# Designing a nanobody against a glutathione S-transferase

The target is a glutathione S-transferase from Alphaproteobacteria.

Target sequence: MMLYTAADPAPNPRRVHLFLAAKALELPRTELSLLKREHKLPETLARNPRGQVPFLELDDGRVLAETISICRYLDELHPEPPMFGTTPFERAETDMWIRRVESALGVPVGLVWQHGHPLTARLVTQIPEMAAQARLRVAEAMTWLDQQLGEGAWLAGARPTMADITLLTTLDFAGWIGLPLPETLPALQSWHGRATARFAAQPVTTS

Starting nanobody, numbered sequentially along the chain: DVQLQASGGGSVQAGGSLRLSCVASQNLLLFPSLGWYRQVPGSQRERVALIFNDRITYAGSVEGRFTISRDNAKNSIYLQMNNLKPEDSAVYYCRASFLDGYWGQGTQVTVSS

Folding the sequences together gives this model.
């Protein structure tokens, strides 16, 4: 199978790359340029009509897109260590937290990126007021996440999961686009240090 | 578009030193990931040094001998390579990445025994 992806640390590709590292799993990779729009070339669109990365092409030619769908499929093929829970409730709780992270934090971070970042100024018609409102939503989401986290906790219980990888990659991206994690959020700061040590301290092999 | 210009390679005897330079056409502060990689013919590129969000890591084979650094005012990253060994012979590539990865054209390092 072949992973079509983009460079680290693009946030959605990075989710899959950190998941693969946590599994000690290597896949053949093809890296596409997002800024040169290689994900929109006819040959890419023939594989994935949405023209988004990452996506996984199977040996039989079937394509699986969406970072969480890709990682869930690979977790089923390579069950140790489990990244999506092992019981029906653990699986549902992990899915719930992934959805919460994407809707409460991922969406507004994406709006700040699209409408407020210098690198996207040439890619979209920017609406500064949309970025300003989205910054407020990011701050609210970070405060809420800090309130949800206990000392030493992970998002979906006692073990780290794909929900934590999703939050880590989203928060790191937010920081890189001008939304650093506030020092006034001690539980989220502590969690970020633990998640970084667990998932992102290891060197990522590139091809 | 981002261009990276690598330089500073050459031939040295084992135990010698070289300093590689890489100049970017854009502000390095836009790139959370800055690194040096090397490749011998027939192999994949191997990461030797990385600056990631101000955290520095090295491949085990070069730790203590190589030092990565950056100069944001000059839009440059550097690799100081000390105590060079024949197995360090490779084409060295700089990389800067955020959403896309940008590669320098490579600079050859050759270490004679």
């Amino acid at each position: 199978m072949m992973l079509y992806t983009a460079a680290d640390p693009a946030p959605n590709p990075r989710r899959v790359h950190l998941f693969l590292a946590a599994k000690a799993l290597e896949l053949p990779r093809t890296e596409l340029s997002l800024l040169k729009r290689e994900h929109k070339l006819p040959e890419t669109l023939a594989r994935n009509p949405r023209g988004q990365v990452p996506f996984l092409e199977l040996d039989d030619g079937r394509v699986l897109a969406e970072t969480i769908s890709i990682c869930r499929y690979l977790d089923e093929l390579h069950p140790e260590p489990p990244m999506f829970g092992t019981t029906p409730f653990e699986r549902a709780e992990t899915d719930m937290w992934i959805r919460r992270v994407e809707s409460a934090l991922g969406v507004p971070v994406g709006l700040v990126w699209q409408h407020g970042h210098p690198l996207t100024a040439r890619l979209v018609t920017q609406i500064p007021e949309m970025a300003a409102q989205a910054r407020l939503r990011v701050a609210e989401a970070m405060t809420w996440l800090d309130q949800q986290l206990g000392e030493g906790a992970w998002l979906a219980g006692a073990r780290p999961t794909m929900a934590d990888i999703t939050l880590l990659t989203t928060l790191d991206f937010a920081g890189w686009i001008g939304l650093p994690l506030p020092e006034t959020l001690p539980a989220l700061q502590s969690w970020h240090g633990r998640a970084t040590a667990r998932f992102a301290a290891q060197p990522v092999t590139t091809s | 578009d981002v261009q990276l210009q690598a330089s500073g390679g050459g031939s040295v005897q084992a135990g010698g030193s070289l300093r590689l330079s890489c100049v970017a056409s854009q502000n390095l502060l836009l790139f959370p990931s800055l690194g040096w990689y090397r490749q011998v013919p027939g192999s994949q590129r191997e990461r030797v040094a990385l600056i990631f969000n101000d955290r520095i890591t090295y491949a085990g084979s070069v730790e203590g001998r190589f030092t990565i650094s950056r100069d944001n005012a000059k839009n440059s990253i550097y690799l100081q390579m000390n105590n060079l060994k024949p197995e360090d012979s490779a084409v060295y590539y700089c990389r800067a990445s955020f959403l896309d990865g940008y590669w320098g054209q490579g600079t050859q390092v050759t270490v004679s025994s």

All structures and outcomes here are computed predictions, not measurements.

## 1. Ser97→Thr

What does an extra methyl group do at position 97, in the binder's CDR3?

Result: The change is predicted to be deleterious. Neither this design nor the starting one docks in a reliable way, so contacts cannot explain the difference. The starting design remains the parent.

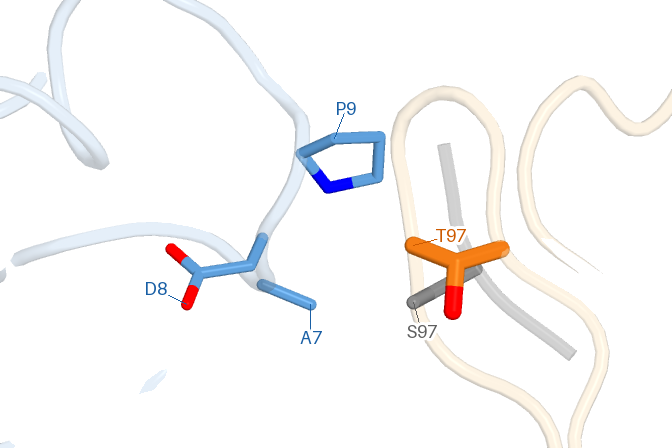
Ser97→Thr near target Ala7, Asp8 and Pro9, with the old side chain gray, the new one orange and target residues blue. Each close-up shows one of several predicted models, with close polar atoms joined by dashes; some don't hold up in repeat predictions, and the text doesn't count them.

## 2. Ser33→Ile + Leu99→Lys + Asp100→Tyr

How does the binder fare with a hydrophobic residue in CDR1, plus an added positive charge and an aromatic ring in CDR3?

Result: The combination is predicted to be deleterious and is dropped. The binder's placement is still uncertain, and no single change can be blamed.

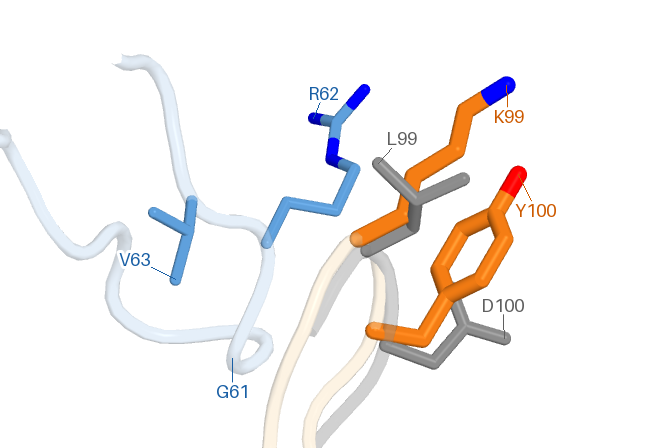
Leu99→Lys and Asp100→Tyr near target Gly61, Arg62 and Val63, with the old binder laid onto the new pose.

## 3. Asp100→Glu

Does it matter if this CDR3 acid grows by one carbon?

Result: The longer side chain is predicted to be deleterious, so aspartate stays. Keeping the charge is evidently not enough, though without a trustworthy pose the reason is unclear.

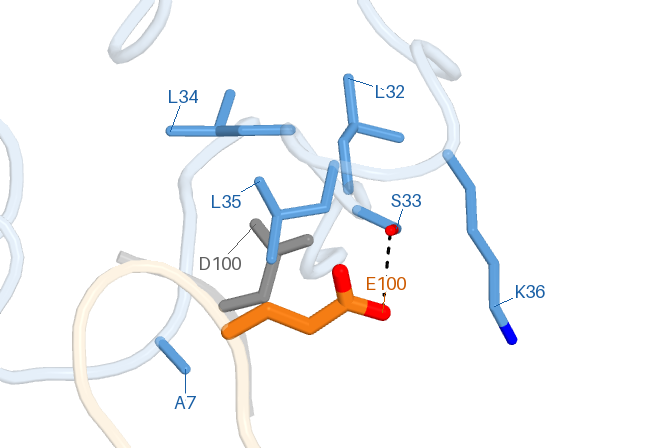
Asp100→Glu with target Ala7 and Leu32 through Lys36.

## 4. Ser33→Tyr

What happens when a small CDR1 hydroxyl gives way to one carried on an aromatic ring?

Result: The modelled interface improves, and this design becomes the parent. The previously unsettled binder now has a defined position, with Tyr33 hydrogen-bonding to target Asp8 and resting against Asp8 and Pro9. Tyrosine probably suits this loop because it offers both a hydroxyl for the acid and a flat face for the proline.

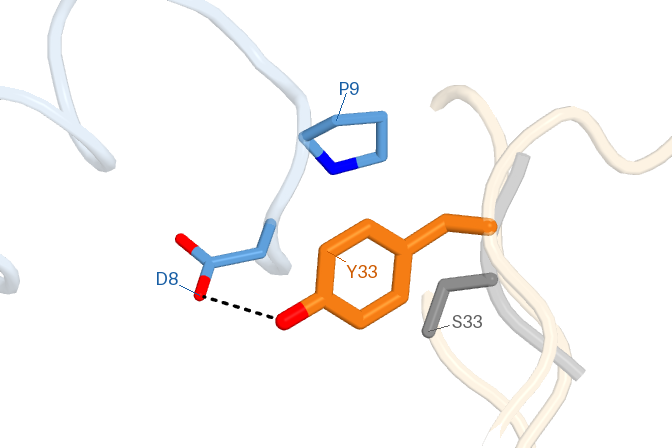
Ser33→Tyr beside target Asp8 and Pro9.

## 5. Arg55→Ser

Can a short polar residue stand in for this CDR2 arginine?

Result: The modelled interface deteriorates, and the parent is kept. Arg55 lies against target His192 and hydrogen-bonds to it, whereas serine, presumably too short, makes no lasting contact. Binder Asn53 also loses its contact with target Gly175 and its bond to the Trp176 backbone. A new contact between binder Phe98 and target Trp113 does not compensate.

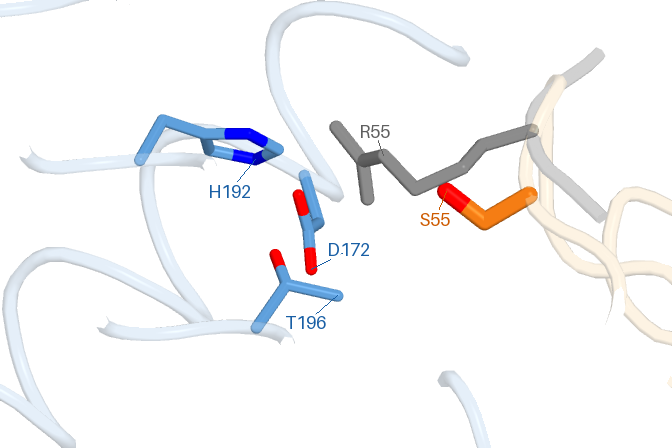
Arg55→Ser with target Asp172, His192 and Thr196.

## 6. Ala59→Phe + Arg95→Gly + Gly101→Asn

What follows from adding a ring in CDR2 while removing one CDR3 side chain and introducing another?

Result: Together these changes are predicted to be strongly deleterious, and they are discarded. The binder no longer docks convincingly. In the parent, Arg95 forms a salt bridge with target Glu31, while Ala59 only grazes target Ala201 and Pro203, and Gly101 only grazes Ala7 and Glu31. Losing the salt bridge is a plausible cause, but crowding by either larger residue could contribute.

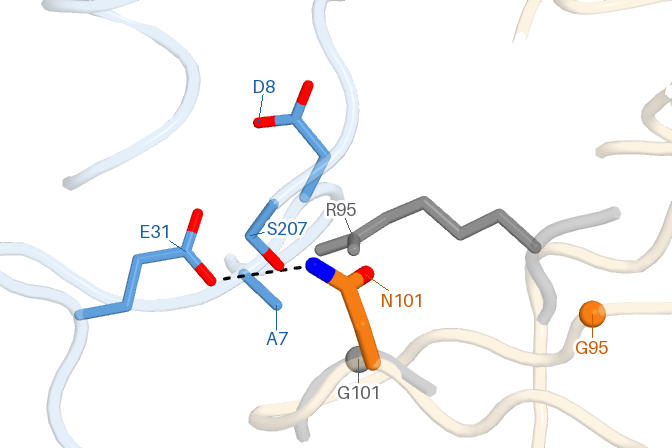
Arg95→Gly and Gly101→Asn with target Ala7, Asp8, Glu31 and Ser207.

## 7. Tyr102→Phe

How much does the hydroxyl at the end of CDR3 matter?

Result: Its removal is predicted to be neutral, and the parent stands. Either ring just brushes target Leu35, suggesting a peripheral position. Elsewhere, binder Asp1 loses its salt bridge to target Lys36 and binder Thr57 its contact with Ala201, at no evident net cost.

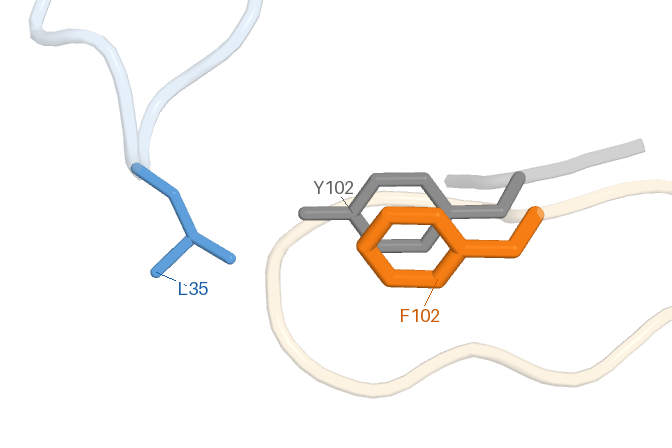
Tyr102→Phe beside target Leu35.

## 8. Thr57→Ile

What does exchanging threonine for a hydrophobic branched residue do in CDR2?

Result: The modelled interface is essentially unchanged, so the change is not carried forward. Threonine meets only target Ala201, while isoleucine also covers Thr196 and Ala200 on the same helix. However, binder Asn53 loses its Gly175 contact and its bond to the Trp176 backbone, which may offset the gain.

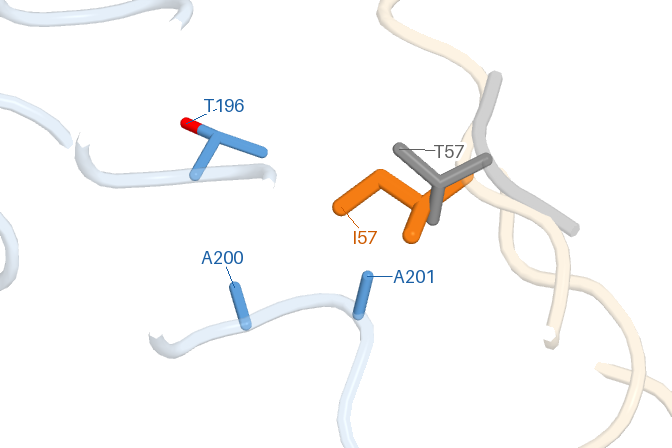
Thr57→Ile against target Thr196, Ala200 and Ala201.

## 9. Ser97→Gly

How does CDR3 respond to having no side chain at position 97?

Result: Glycine is predicted to be deleterious, and serine is retained. The parent's Ser97 hydrogen-bonds to the backbone of target Asp8; with glycine, the whole pose becomes uncertain. Since threonine also fared worse in the starting design, the site may need a hydroxyl with little bulk around it.

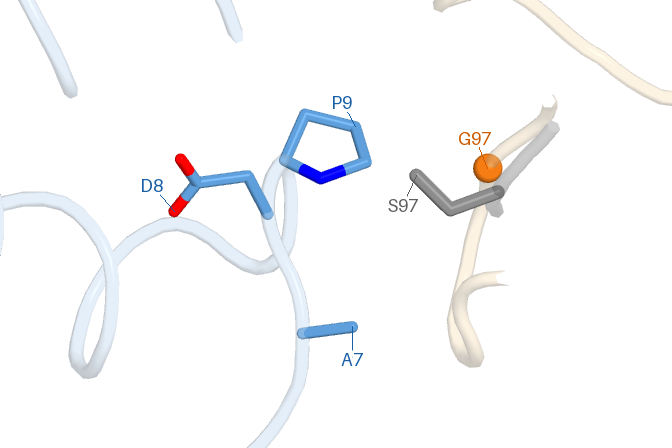
Ser97→Gly near target Ala7, Asp8 and Pro9.

## 10. Tyr33→Pro

What if proline's compact ring replaces the aromatic one in CDR1?

Result: The modelled interface deteriorates sharply, leaving the parent in place. Tyrosine's bond to target Asp8 and its packing against Asp8 and Pro9 give way to an unresolved binding mode. Proline lacks tyrosine's reach and hydroxyl, and it may also distort the loop.

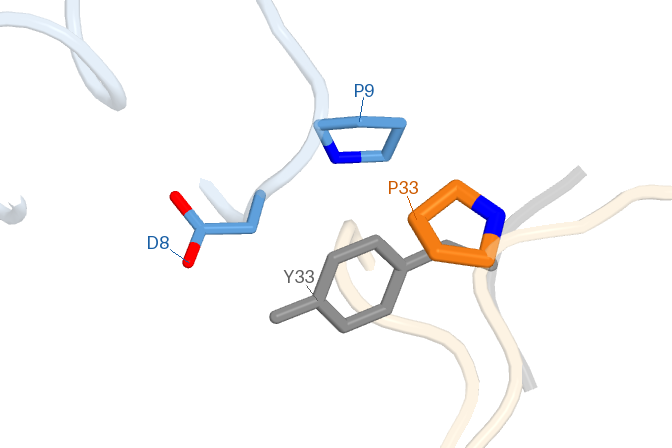
Tyr33→Pro near target Asp8 and Pro9, with the variant laid onto the earlier design's pose.

## 11. Leu29→Pro + Phe52→Leu + Thr57→Ile

How does a proline elsewhere in CDR1 combine with two aliphatic residues in CDR2?

Result: The modelled interface improves greatly, and all three changes pass into the new parent. Position 29 has no steady contact with the target before or after. Leu52 keeps phenylalanine's contacts with target Pro9 and Asp172 but gives up Arg14, while Ile57 adds Thr196 to the existing Ala201 contact. Binder Pro32 now reaches target Pro9 and binder Leu99 reaches Leu34, although Asn53 lets go of Gly175.

Thr57→Ile alone was neutral, so the gain probably involves one or both of the other changes. Pro29 might stiffen CDR1, and the smaller Leu52 might let the loops sit closer, but their effects cannot be separated.

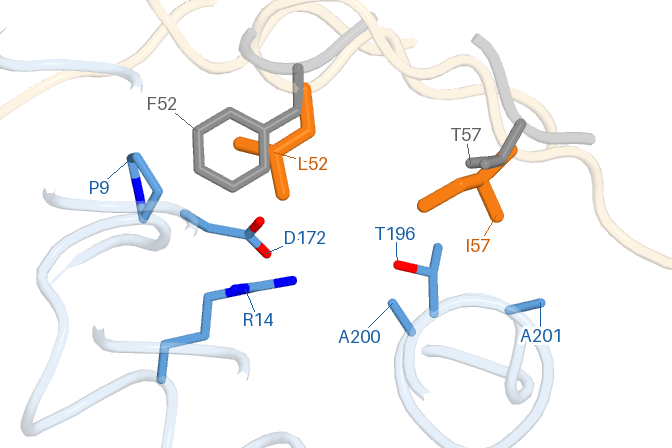
Phe52→Leu and Thr57→Ile with target Pro9, Arg14, Asp172, Thr196, Ala200 and Ala201.

## 12. Tyr33→Pro + Ser97→Ala + Phe98→Tyr

What comes of proline at position 33 when CDR3 also loses one hydroxyl and gains another?

Result: This set is predicted to be strongly deleterious and is not kept. No dependable pose remains. In the parent, Tyr33 lies against target Asp8 and Pro9, Ser97 bonds to the Asp8 backbone, and Phe98 touches Leu35, Leu119 and Trp176. Tyr33→Pro was very damaging alone and may account for the outcome, so little can be concluded about the other two changes.

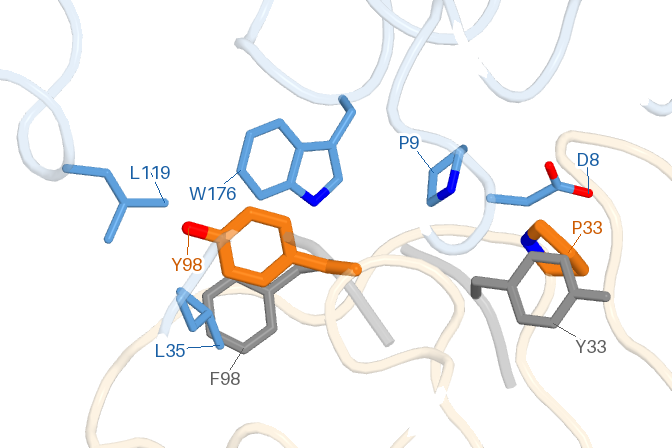
Tyr33→Pro and Phe98→Tyr with target Asp8, Pro9, Leu35, Leu119 and Trp176.

## 13. Asp100→Asn

Is an amide equivalent to an acid of nearly the same shape in CDR3?

Result: The modelled interface deteriorates markedly, so the parent keeps Asp100. Both residues hydrogen-bond to target Ser33 and nestle against Ser33 and Leu35, but only aspartate bonds to the backbone of Leu34 and Leu35. Binder Leu99 also loses contact with target Trp176.

A carboxylate has two oxygens that can accept bonds from backbone NH groups, and asparagine replaces one with a donor. Together with the earlier glutamate result, this suggests that both charge and length matter.

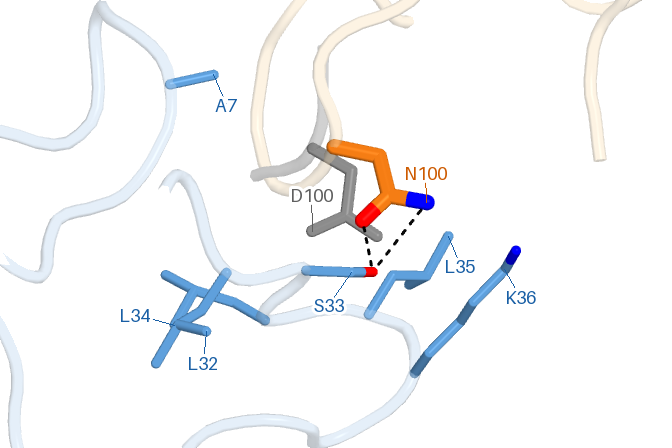
Asp100→Asn with target Ala7 and Leu32 through Lys36.

## 14. Asn53→Leu

What happens when a CDR2 amide becomes a hydrocarbon of similar size?

Result: Leucine is predicted to be deleterious, and the parent is unchanged. Asn53 hydrogen-bonds to the backbone of target Asp172 and leans on Trp176. Leucine touches Asp172, Gly175 and Trp176 but cannot make that bond. Binder Leu99 also loses target Leu34 and Trp176, while framework Arg45 gains Thr206. The broader packing at position 53 apparently cannot make up for these losses.

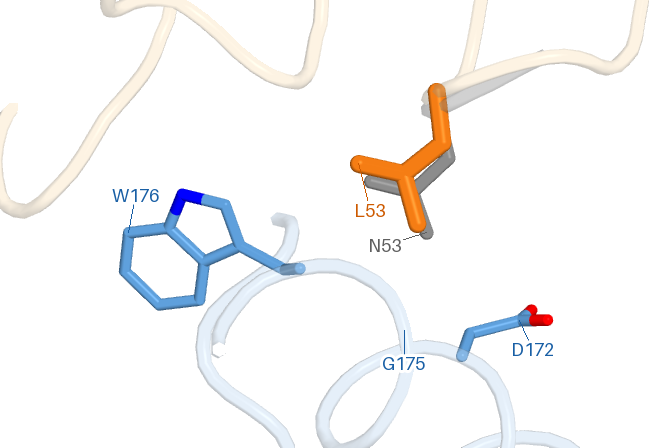
Asn53→Leu beside target Asp172, Gly175 and Trp176.

## 15. Phe98→Ala

What is the effect of trimming a CDR3 aromatic ring to a methyl group?

Result: The change is predicted to be beneficial and is kept. Phenylalanine contacts target Leu35, Leu119 and Trp176, whereas alanine retains only Trp176. Neighbouring binder Leu99 now reaches Leu119, suggesting that the smaller residue leaves it room to settle into this hydrophobic patch.

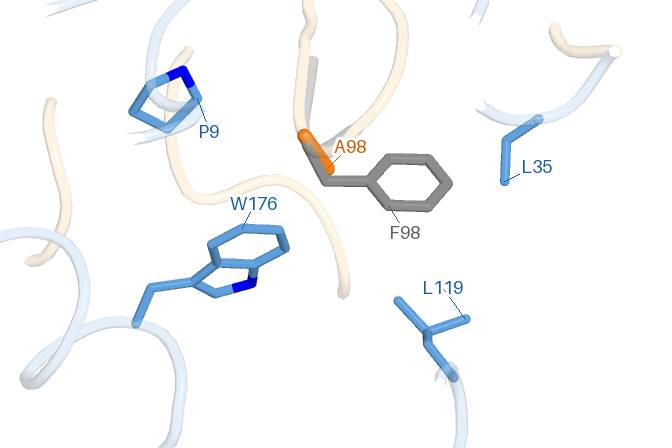
Phe98→Ala with target Pro9, Leu35, Leu119 and Trp176.

## What this target wants from a binder

The best design carries Leu29→Pro + Ser33→Tyr + Phe52→Leu + Thr57→Ile + Phe98→Ala. Its modelled interface is well defined and far better than that of the starting design.

Final sequence: DVQLQASGGGSVQAGGSLRLSCVASQNLPLFPYLGWYRQVPGSQRERVALILNDRIIYAGSVEGRFTISRDNAKNSIYLQMNNLKPEDSAVYYCRASALDGYWGQGTQVTVSS

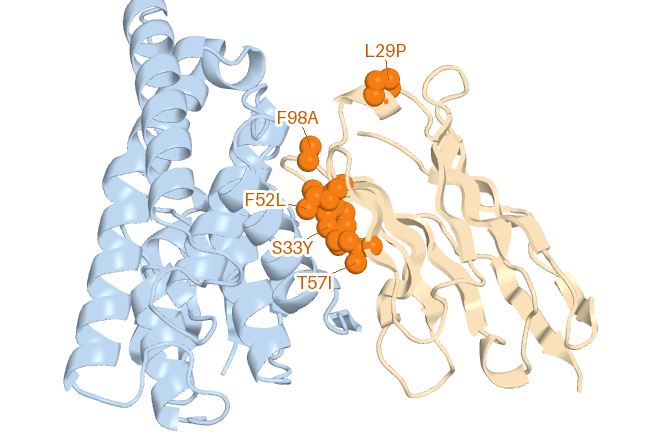
The final complex, with the target pale blue, the binder pale orange and side chains that differ from the start as orange spheres.

At the target's Asp8–Pro9 loop, the predictions favor tyrosine at binder position 33 and a small hydrogen-bonding serine at 97. They favor aspartate at 100 for target Ser33 and the Leu34–Leu35 backbone. Beside it, a small residue at 98 accompanies Leu99, which spans target Leu34, Leu35, Trp113, Leu119 and Trp176.

In CDR2, they favor a polar Asn53 for the target's Asp172 backbone and a long, hydrogen-bonding Arg55 for His192. Aliphatic Leu52 and Ile57, along with Pro29 in CDR1, are supported only as a group.

Other contacts were never tested individually. Binder Arg95 and Asp1 form salt bridges with target Glu31 and Lys36, and binder Pro32 meets Pro9 and Trp176. Framework Tyr37, Gln44, Arg45, Arg47 and Trp103 hold the target's Val204–Thr206 strand, partly through backbone hydrogen bonds.

The predictions argue against proline at 33, leucine at 53, serine at 55, glycine or threonine at 97, the bulk of phenylalanine at 98, and lengthening or neutralizing Asp100. Overall, they favor well-placed hydrogen bonds and side chains that fit together over simply touching more of the target.